A methionine on one helix of the target, a DUF4224 domain-containing protein, lies against both the loops and the framework of the starting nanobody. Around it are further nonpolar side chains, flanked by acidic residues and exposed backbone.

Target sequence: MNFTITEAEVIRLTGYSRQQLRRLRQGFAQNKGGKEYVADPVLRQGIDWQRYGRAVLYNDCVIGLLMIRKDGA

Starting nanobody: QVQLQESGGGLVQAGGSLRLSCAASGRTSSIYLMGWFRQAPGKEREFVAAILWSNGKTYDADSVKGRFAISRDNAKNTVYLQMNSLKPEDTAVYYCAALAIIKYDGRRVRITYWGQGTQVTVSS

Residues are numbered sequentially along each chain, not by an antibody scheme. All structures and binding effects here come from computation rather than experiment. Each trial mutates the best nanobody so far, the incumbent, and is compared with it.

## Trial 1: CDR3

L99I/R110T changes binder Leu99, which rests on the target's methionine, Met67, and Arg110, which lies against target Thr14 and Tyr16 and hydrogen-bonds to the Thr14 backbone. The pair is predicted to be strongly deleterious. No reliable binding pose emerges. Threonine probably cannot match arginine's reach, though the branching of isoleucine may also matter.

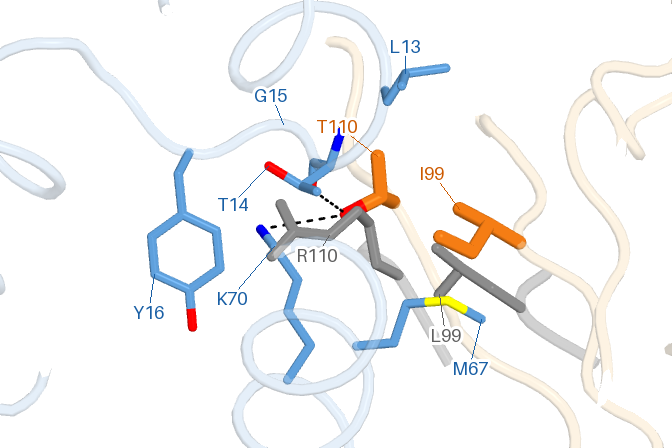
R110T and L99I near target Thr14, Tyr16 and Met67, with old side chains gray, new ones orange and target residues blue. Here and below, any dashes link polar atoms that lie close in one sampled model; only those that persist from model to model count as bonds in the text.

## Trial 2: CDR1 and CDR2

In Y32A/T58S, binder Tyr32 starts out touching target Leu13 and hydrogen-bonding to the Arg12 backbone, while Thr58 grazes target Asp60. The predicted effect is neutral, and the incumbent stays. Neither new residue keeps a steady contact, although binder Tyr59 now also leans on target Glu9. The ring at position 32 appears dispensable.

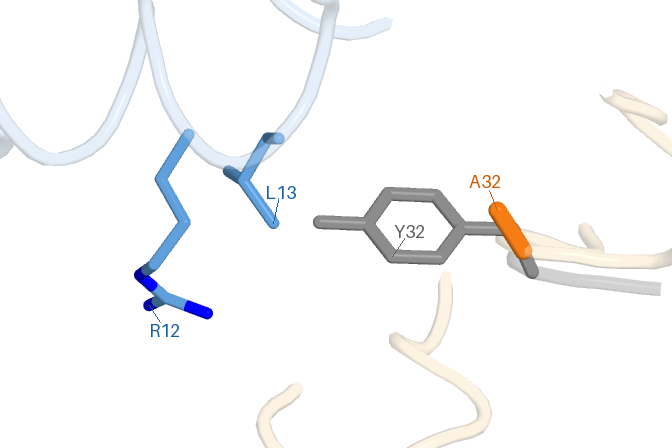
Y32A beside target Arg12 and Leu13.

## Trial 3: Neighbors in CDR2

T58Y/Y59R enlarges the peripheral Thr58 and replaces binder Tyr59, which covers target Ile5, Leu13, Asp60 and Ile63 and hydrogen-bonds to Glu9. This is expected to reduce affinity sharply, and the complex cannot be modelled with confidence. Despite the nearby acids, arginine may be a poor cover for a largely nonpolar patch; the added bulk at 58 could also contribute.

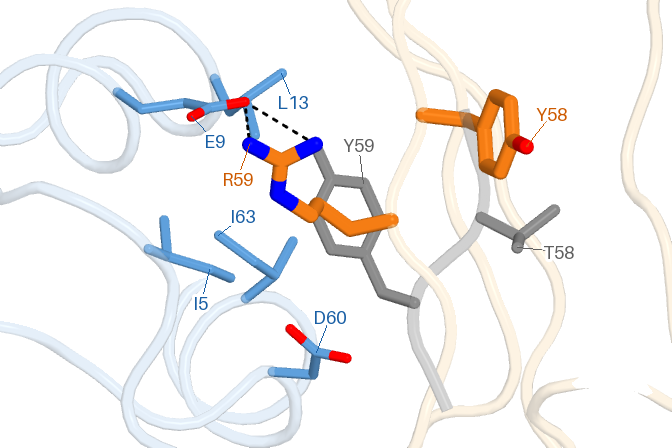
Y59R and T58Y with target Ile5, Glu9, Leu13, Asp60 and Ile63.

## Trial 4: Positions 59, 99 and 110

Y59H/L99D/R110A alters the binder's contacts with the target's Ile5 patch, Met67 and the Thr14 loop, respectively. A large loss of affinity is predicted, with no dependable pose. Histidine is smaller and more polar than tyrosine, aspartate puts charge by a methionine, and alanine has no hydrogen-bonding side chain. Any of these could be responsible.

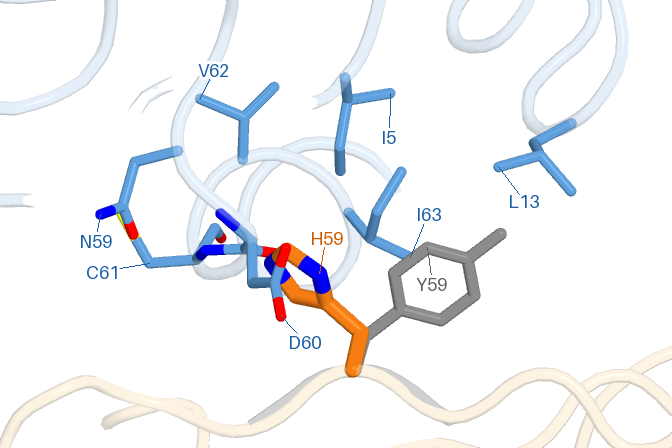
Y59H overlaid on the incumbent's pose, near target Ile5, Leu13, Asp60 and Ile63.

## Trial 5: Positions 57, 59 and 99

Binder Lys57 forms a salt bridge with target Glu9. K57I/Y59R/L99I replaces it along with the tyrosine over target Ile5 and the leucine on Met67. The combination is predicted to be highly deleterious. Its placement on the target is uncertain, and since Y59R and L99I have appeared only with other mutations, the lost salt bridge cannot be singled out.

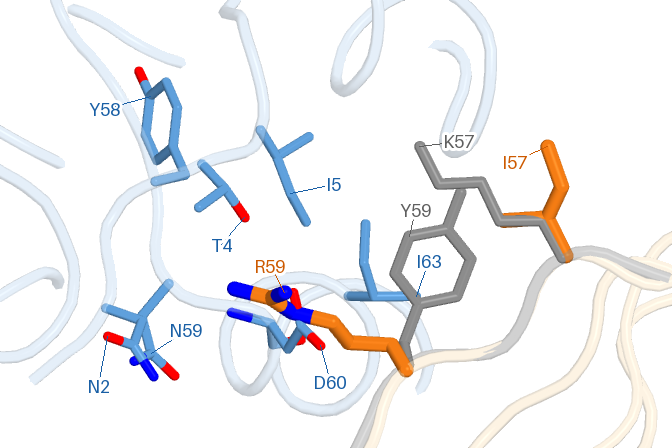
Y59R and K57I superimposed on the incumbent's pose, near target Ile5, Asp60 and Ile63.

## Trial 6: Positions 32, 33 and 59

Y32N/L33V/Y59P changes both binder tyrosines that touch target Leu13, plus Leu33, which contacts Met67. Affinity is expected to stay about the same, so the incumbent remains.

The nanobody shifts. Pro59 touches only target Asp60, but Val33 reaches Leu13, Ile63 and Met67, Asn32 bonds to the Arg12 and Leu13 backbone, and binder Ser54 bonds to Glu9. These gains plausibly offset the missing ring and the loss of framework polar contacts with target Asn59 and Asp60.

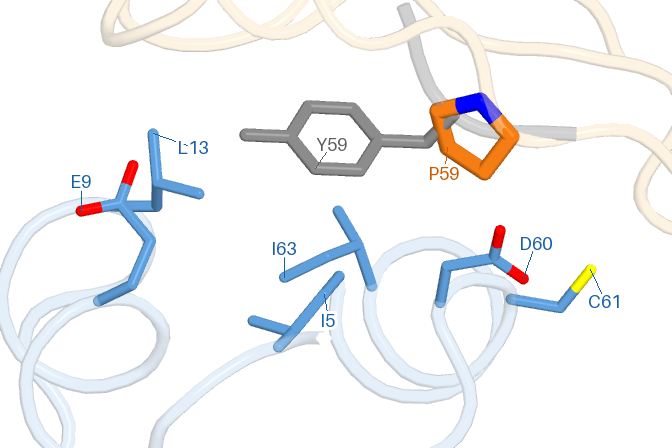
Y59P with target Ile5, Glu9, Leu13, Asp60 and Ile63.

## Trial 7: Positions 52 and 59

L52I/Y59N modifies two binder residues lying against target Leu13, including the tyrosine that also spans Ile5 and Ile63. Predicted affinity falls steeply, and no convincing pose is found. A small amide probably leaves the patch poorly covered, here without the CDR1 changes that accompanied proline. Ile52 may share the blame.

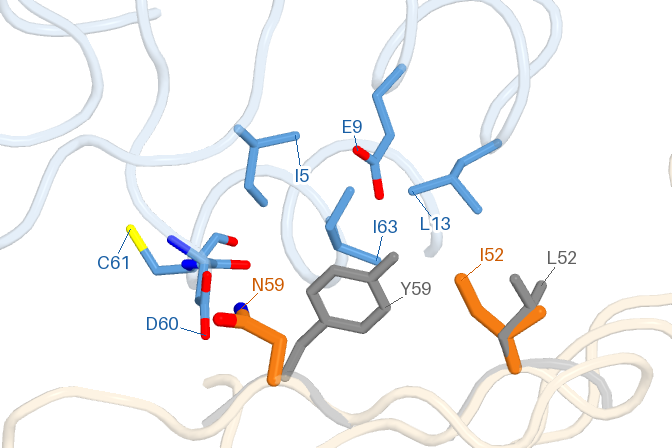
Y59N and L52I laid onto the incumbent's pose, near target Ile5, Glu9, Leu13 and Ile63.

## Trial 8: The two tyrosines

Y32S/Y59W shrinks binder Tyr32, at the target's Arg12 backbone, and enlarges Tyr59, over Ile5, Leu13, Asp60 and Ile63. The pair is expected to enhance affinity and becomes the incumbent.

Trp59 covers the same patch without the Glu9 hydrogen bond, and Ser32 bonds to the target's Leu13 backbone. Binder Leu33 now reaches Leu13, while Leu99 and Ile101 meet Thr14. The smaller residue at 32 may let the loops settle closer, though neither mutation is tested alone.

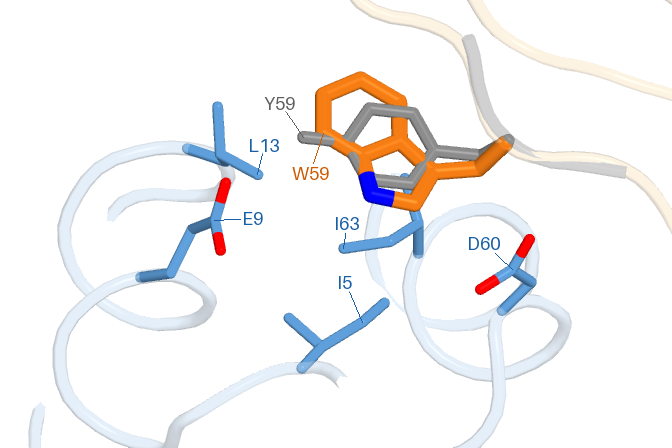
Y59W against target Ile5, Glu9, Leu13, Asp60 and Ile63.

## Trial 9: Positions 59 and 110

W59F/R110L trims the ring on the target's Ile5 patch and replaces binder Arg110, which now bonds to the backbone of target Thr14, Leu66 and Arg69. The change is predicted to be deleterious.

Phe59 retains the ring's contacts, whereas Leu110 only rests on target Gly15 and Lys70. Binder Leu33 also loses Met67, and Thr112 loses Ile68. The missing backbone bonds are the likeliest cause, since arginine can donate to carbonyls and leucine cannot.

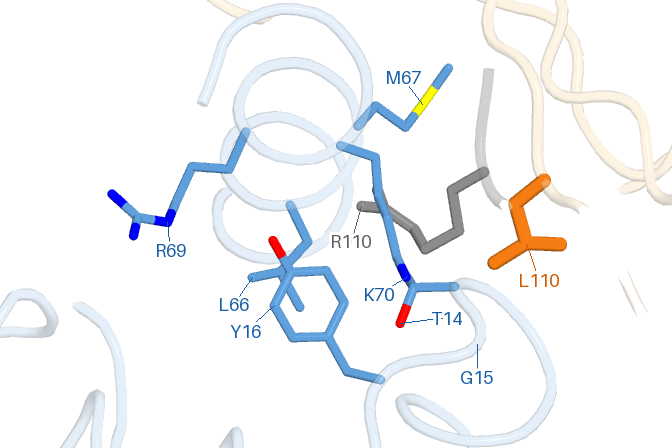
R110L among target Thr14, Gly15, Tyr16, Leu66, Arg69 and Lys70.

## Trial 10: Positions 35, 57 and 98

G35L/K57R/A98Y enlarges binder Gly35 and Ala98, both just brushing target Met67, and exchanges the lysine paired with Glu9. This is expected to reduce affinity greatly. No credible pose results. Arginine preserves the charge, so crowding near Met67 or within the nanobody seems the more likely explanation.

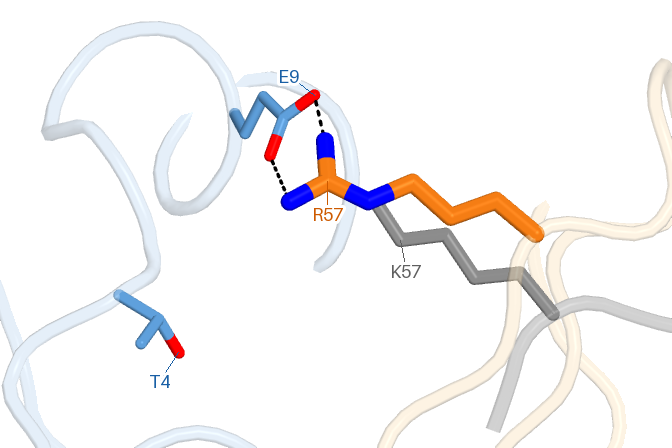
K57R near target Thr4 and Glu9.

## Trial 11: Within CDR1

L33D/G35N replaces binder Leu33, now nestled against target Leu13, Ile63 and Met67, and Gly35, at the edge of Met67. The prediction is strongly deleterious, with no trustworthy pose. Burying a carboxylate among nonpolar side chains is probably costly, and asparagine may add crowding.

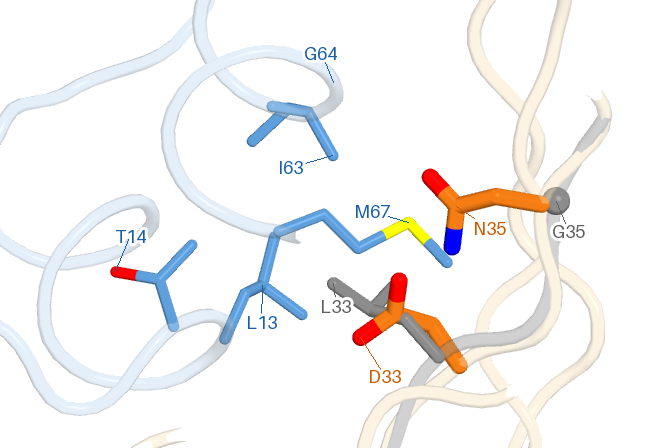
L33D and G35N overlaid on the incumbent's pose, near target Leu13, Ile63 and Met67.

## Trial 12: Positions 35 and 108

G35S/R108S involves two marginal binder residues: Gly35 by target Met67, and Arg108 by Ile11 and Gly15. Affinity is expected to drop.

Ser35 contacts Met67, but binder Leu33 loses both Met67 and Ile63. Ser108 makes no lasting contact, and Arg110 trades its bond to the target's Thr14 backbone for one to Gly15. Even a small side chain at 35 may displace the neighboring leucine, although the change at 108 could contribute.

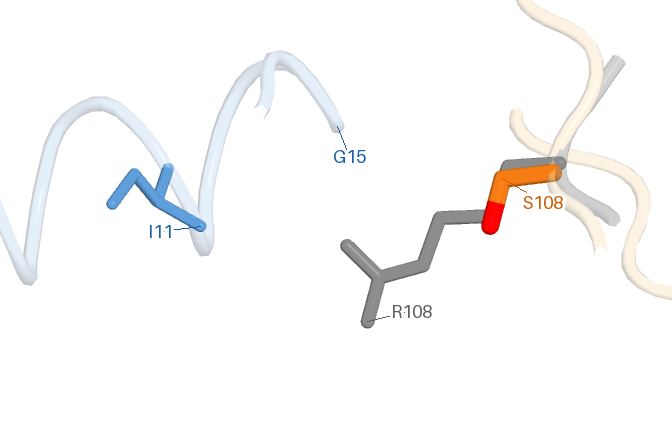
R108S near target Ile11 and Gly15.

## Trial 13: Positions 32 and 97

S32T/A97G adds a methyl to binder Ser32, bonded to the target's Leu13 backbone, and removes one from Ala97, which skims Met67. The pair is predicted to be neutral and is not kept. Thr32 only grazes Leu13, and Gly97 remains marginal. Binder Leu33 loses Ile63 and Thr112 loses Ile68, apparently at little net cost.

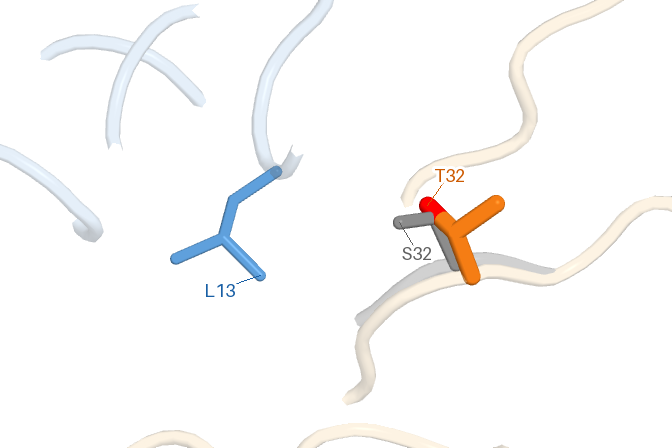
S32T beside target Leu13.

## Trial 14: Positions 32, 52 and 109

S32T/L52S/V109I revisits the serine bonded to target Leu13, shortens binder Leu52, which lies on that same residue, and alters Val109, which has no steady target contact. The set is predicted to be beneficial and becomes the incumbent.

Thr32 keeps the backbone bond, Ser52 scarcely reaches Leu13, and Ile109 stays off the target. Binder Asp62 loses its bond to target Asn59. These contacts do not explain the gain.

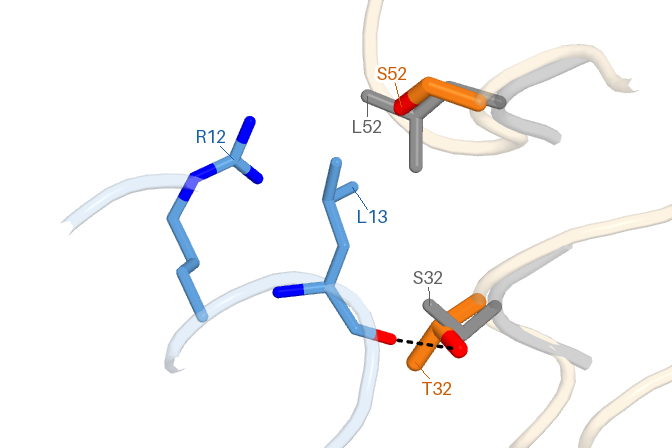
L52S and S32T near target Arg12 and Leu13.

## Trial 15: Positions 59 and 108

W59Y/R108K returns tyrosine to the place of binder Trp59, over target Ile5, Leu13, Asp60 and Ile63, and swaps the arginine grazing Gly15. This is expected to enhance affinity, and both mutations are carried forward.

Tyr59 covers the patch and restores the hydrogen bond to target Glu9. Lys108 remains peripheral, and binder Thr112 slips off Ile68. The hydroxyl is a plausible source of the gain, though its effect is not isolated.

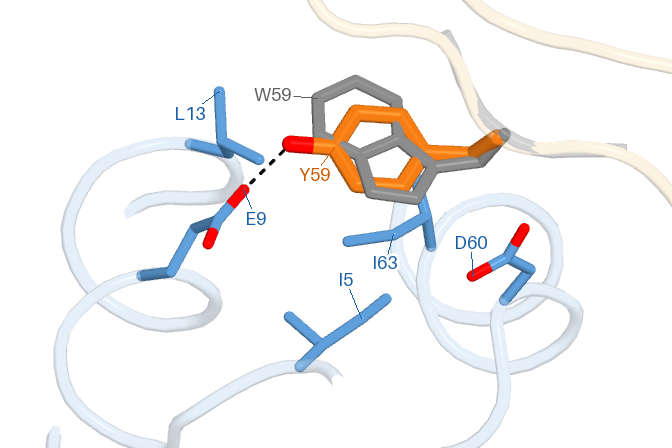
W59Y with target Ile5, Glu9, Leu13, Asp60 and Ile63.

## Trial 16: Positions 55, 57 and 103

N55D/K57S/K103R changes binder Asn55, lightly touching target Arg12; Lys57, salt-bridged to Glu9; and Lys103, which has no steady contact. The predicted result is neutral, leaving the incumbent in place.

Asp55 forms a salt bridge with Arg12, while Ser57 nearly loses Glu9 and Arg103 stays clear. Binder Lys108 and Thr112 settle against target Gly15 and Ile68. One ion pair seems to compensate for the other.

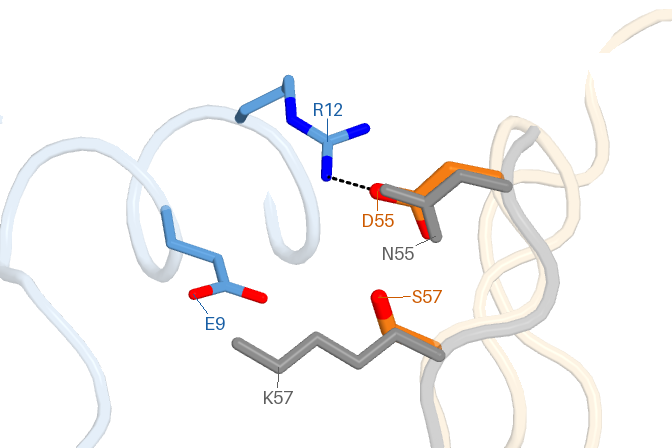
N55D and K57S near target Glu9 and Arg12.

## What the target favors

The best design comes from trial 15. It carries Y32T/L52S/R108K/V109I relative to the start, has a confidently modelled interface, and is predicted to bind far more strongly.

Final nanobody: QVQLQESGGGLVQAGGSLRLSCAASGRTSSITLMGWFRQAPGKEREFVAAISWSNGKTYDADSVKGRFAISRDNAKNTVYLQMNSLKPEDTAVYYCAALAIIKYDGRKIRITYWGQGTQVTVSS

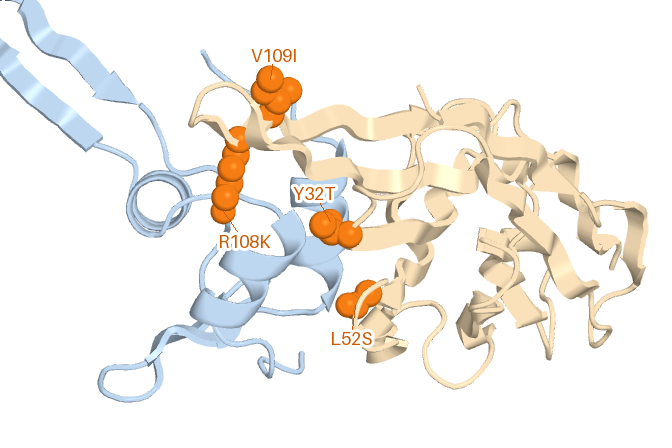
The whole final complex, with the target pale blue, the binder pale orange and side chains that differ from the start as orange spheres.

The predictions favor nonpolar cover for target Leu13, Ile63, Met67 and Ile68, supplied by binder Leu33 and Leu99 and framework Phe37 and Trp114, with Phe47 on Cys61 and Gly64. Binder position 59 suits an aromatic ring, with tyrosine also reaching target Glu9.

Around this core, they favor arginine at binder 110 for backbone hydrogen bonds, a small hydroxyl residue at 32, and glycine at 35. Binder Lys57 and Lys65 complement target Glu9 and Asp60, though the first pairing appears exchangeable for one with Arg12.

The changes to avoid are aspartate at binder 33 or 99, added bulk at 35 or 98, arginine, histidine or asparagine at 59, and loss of Arg110. Each is seen only alongside other mutations, so these cautions are inferences from predicted affinity.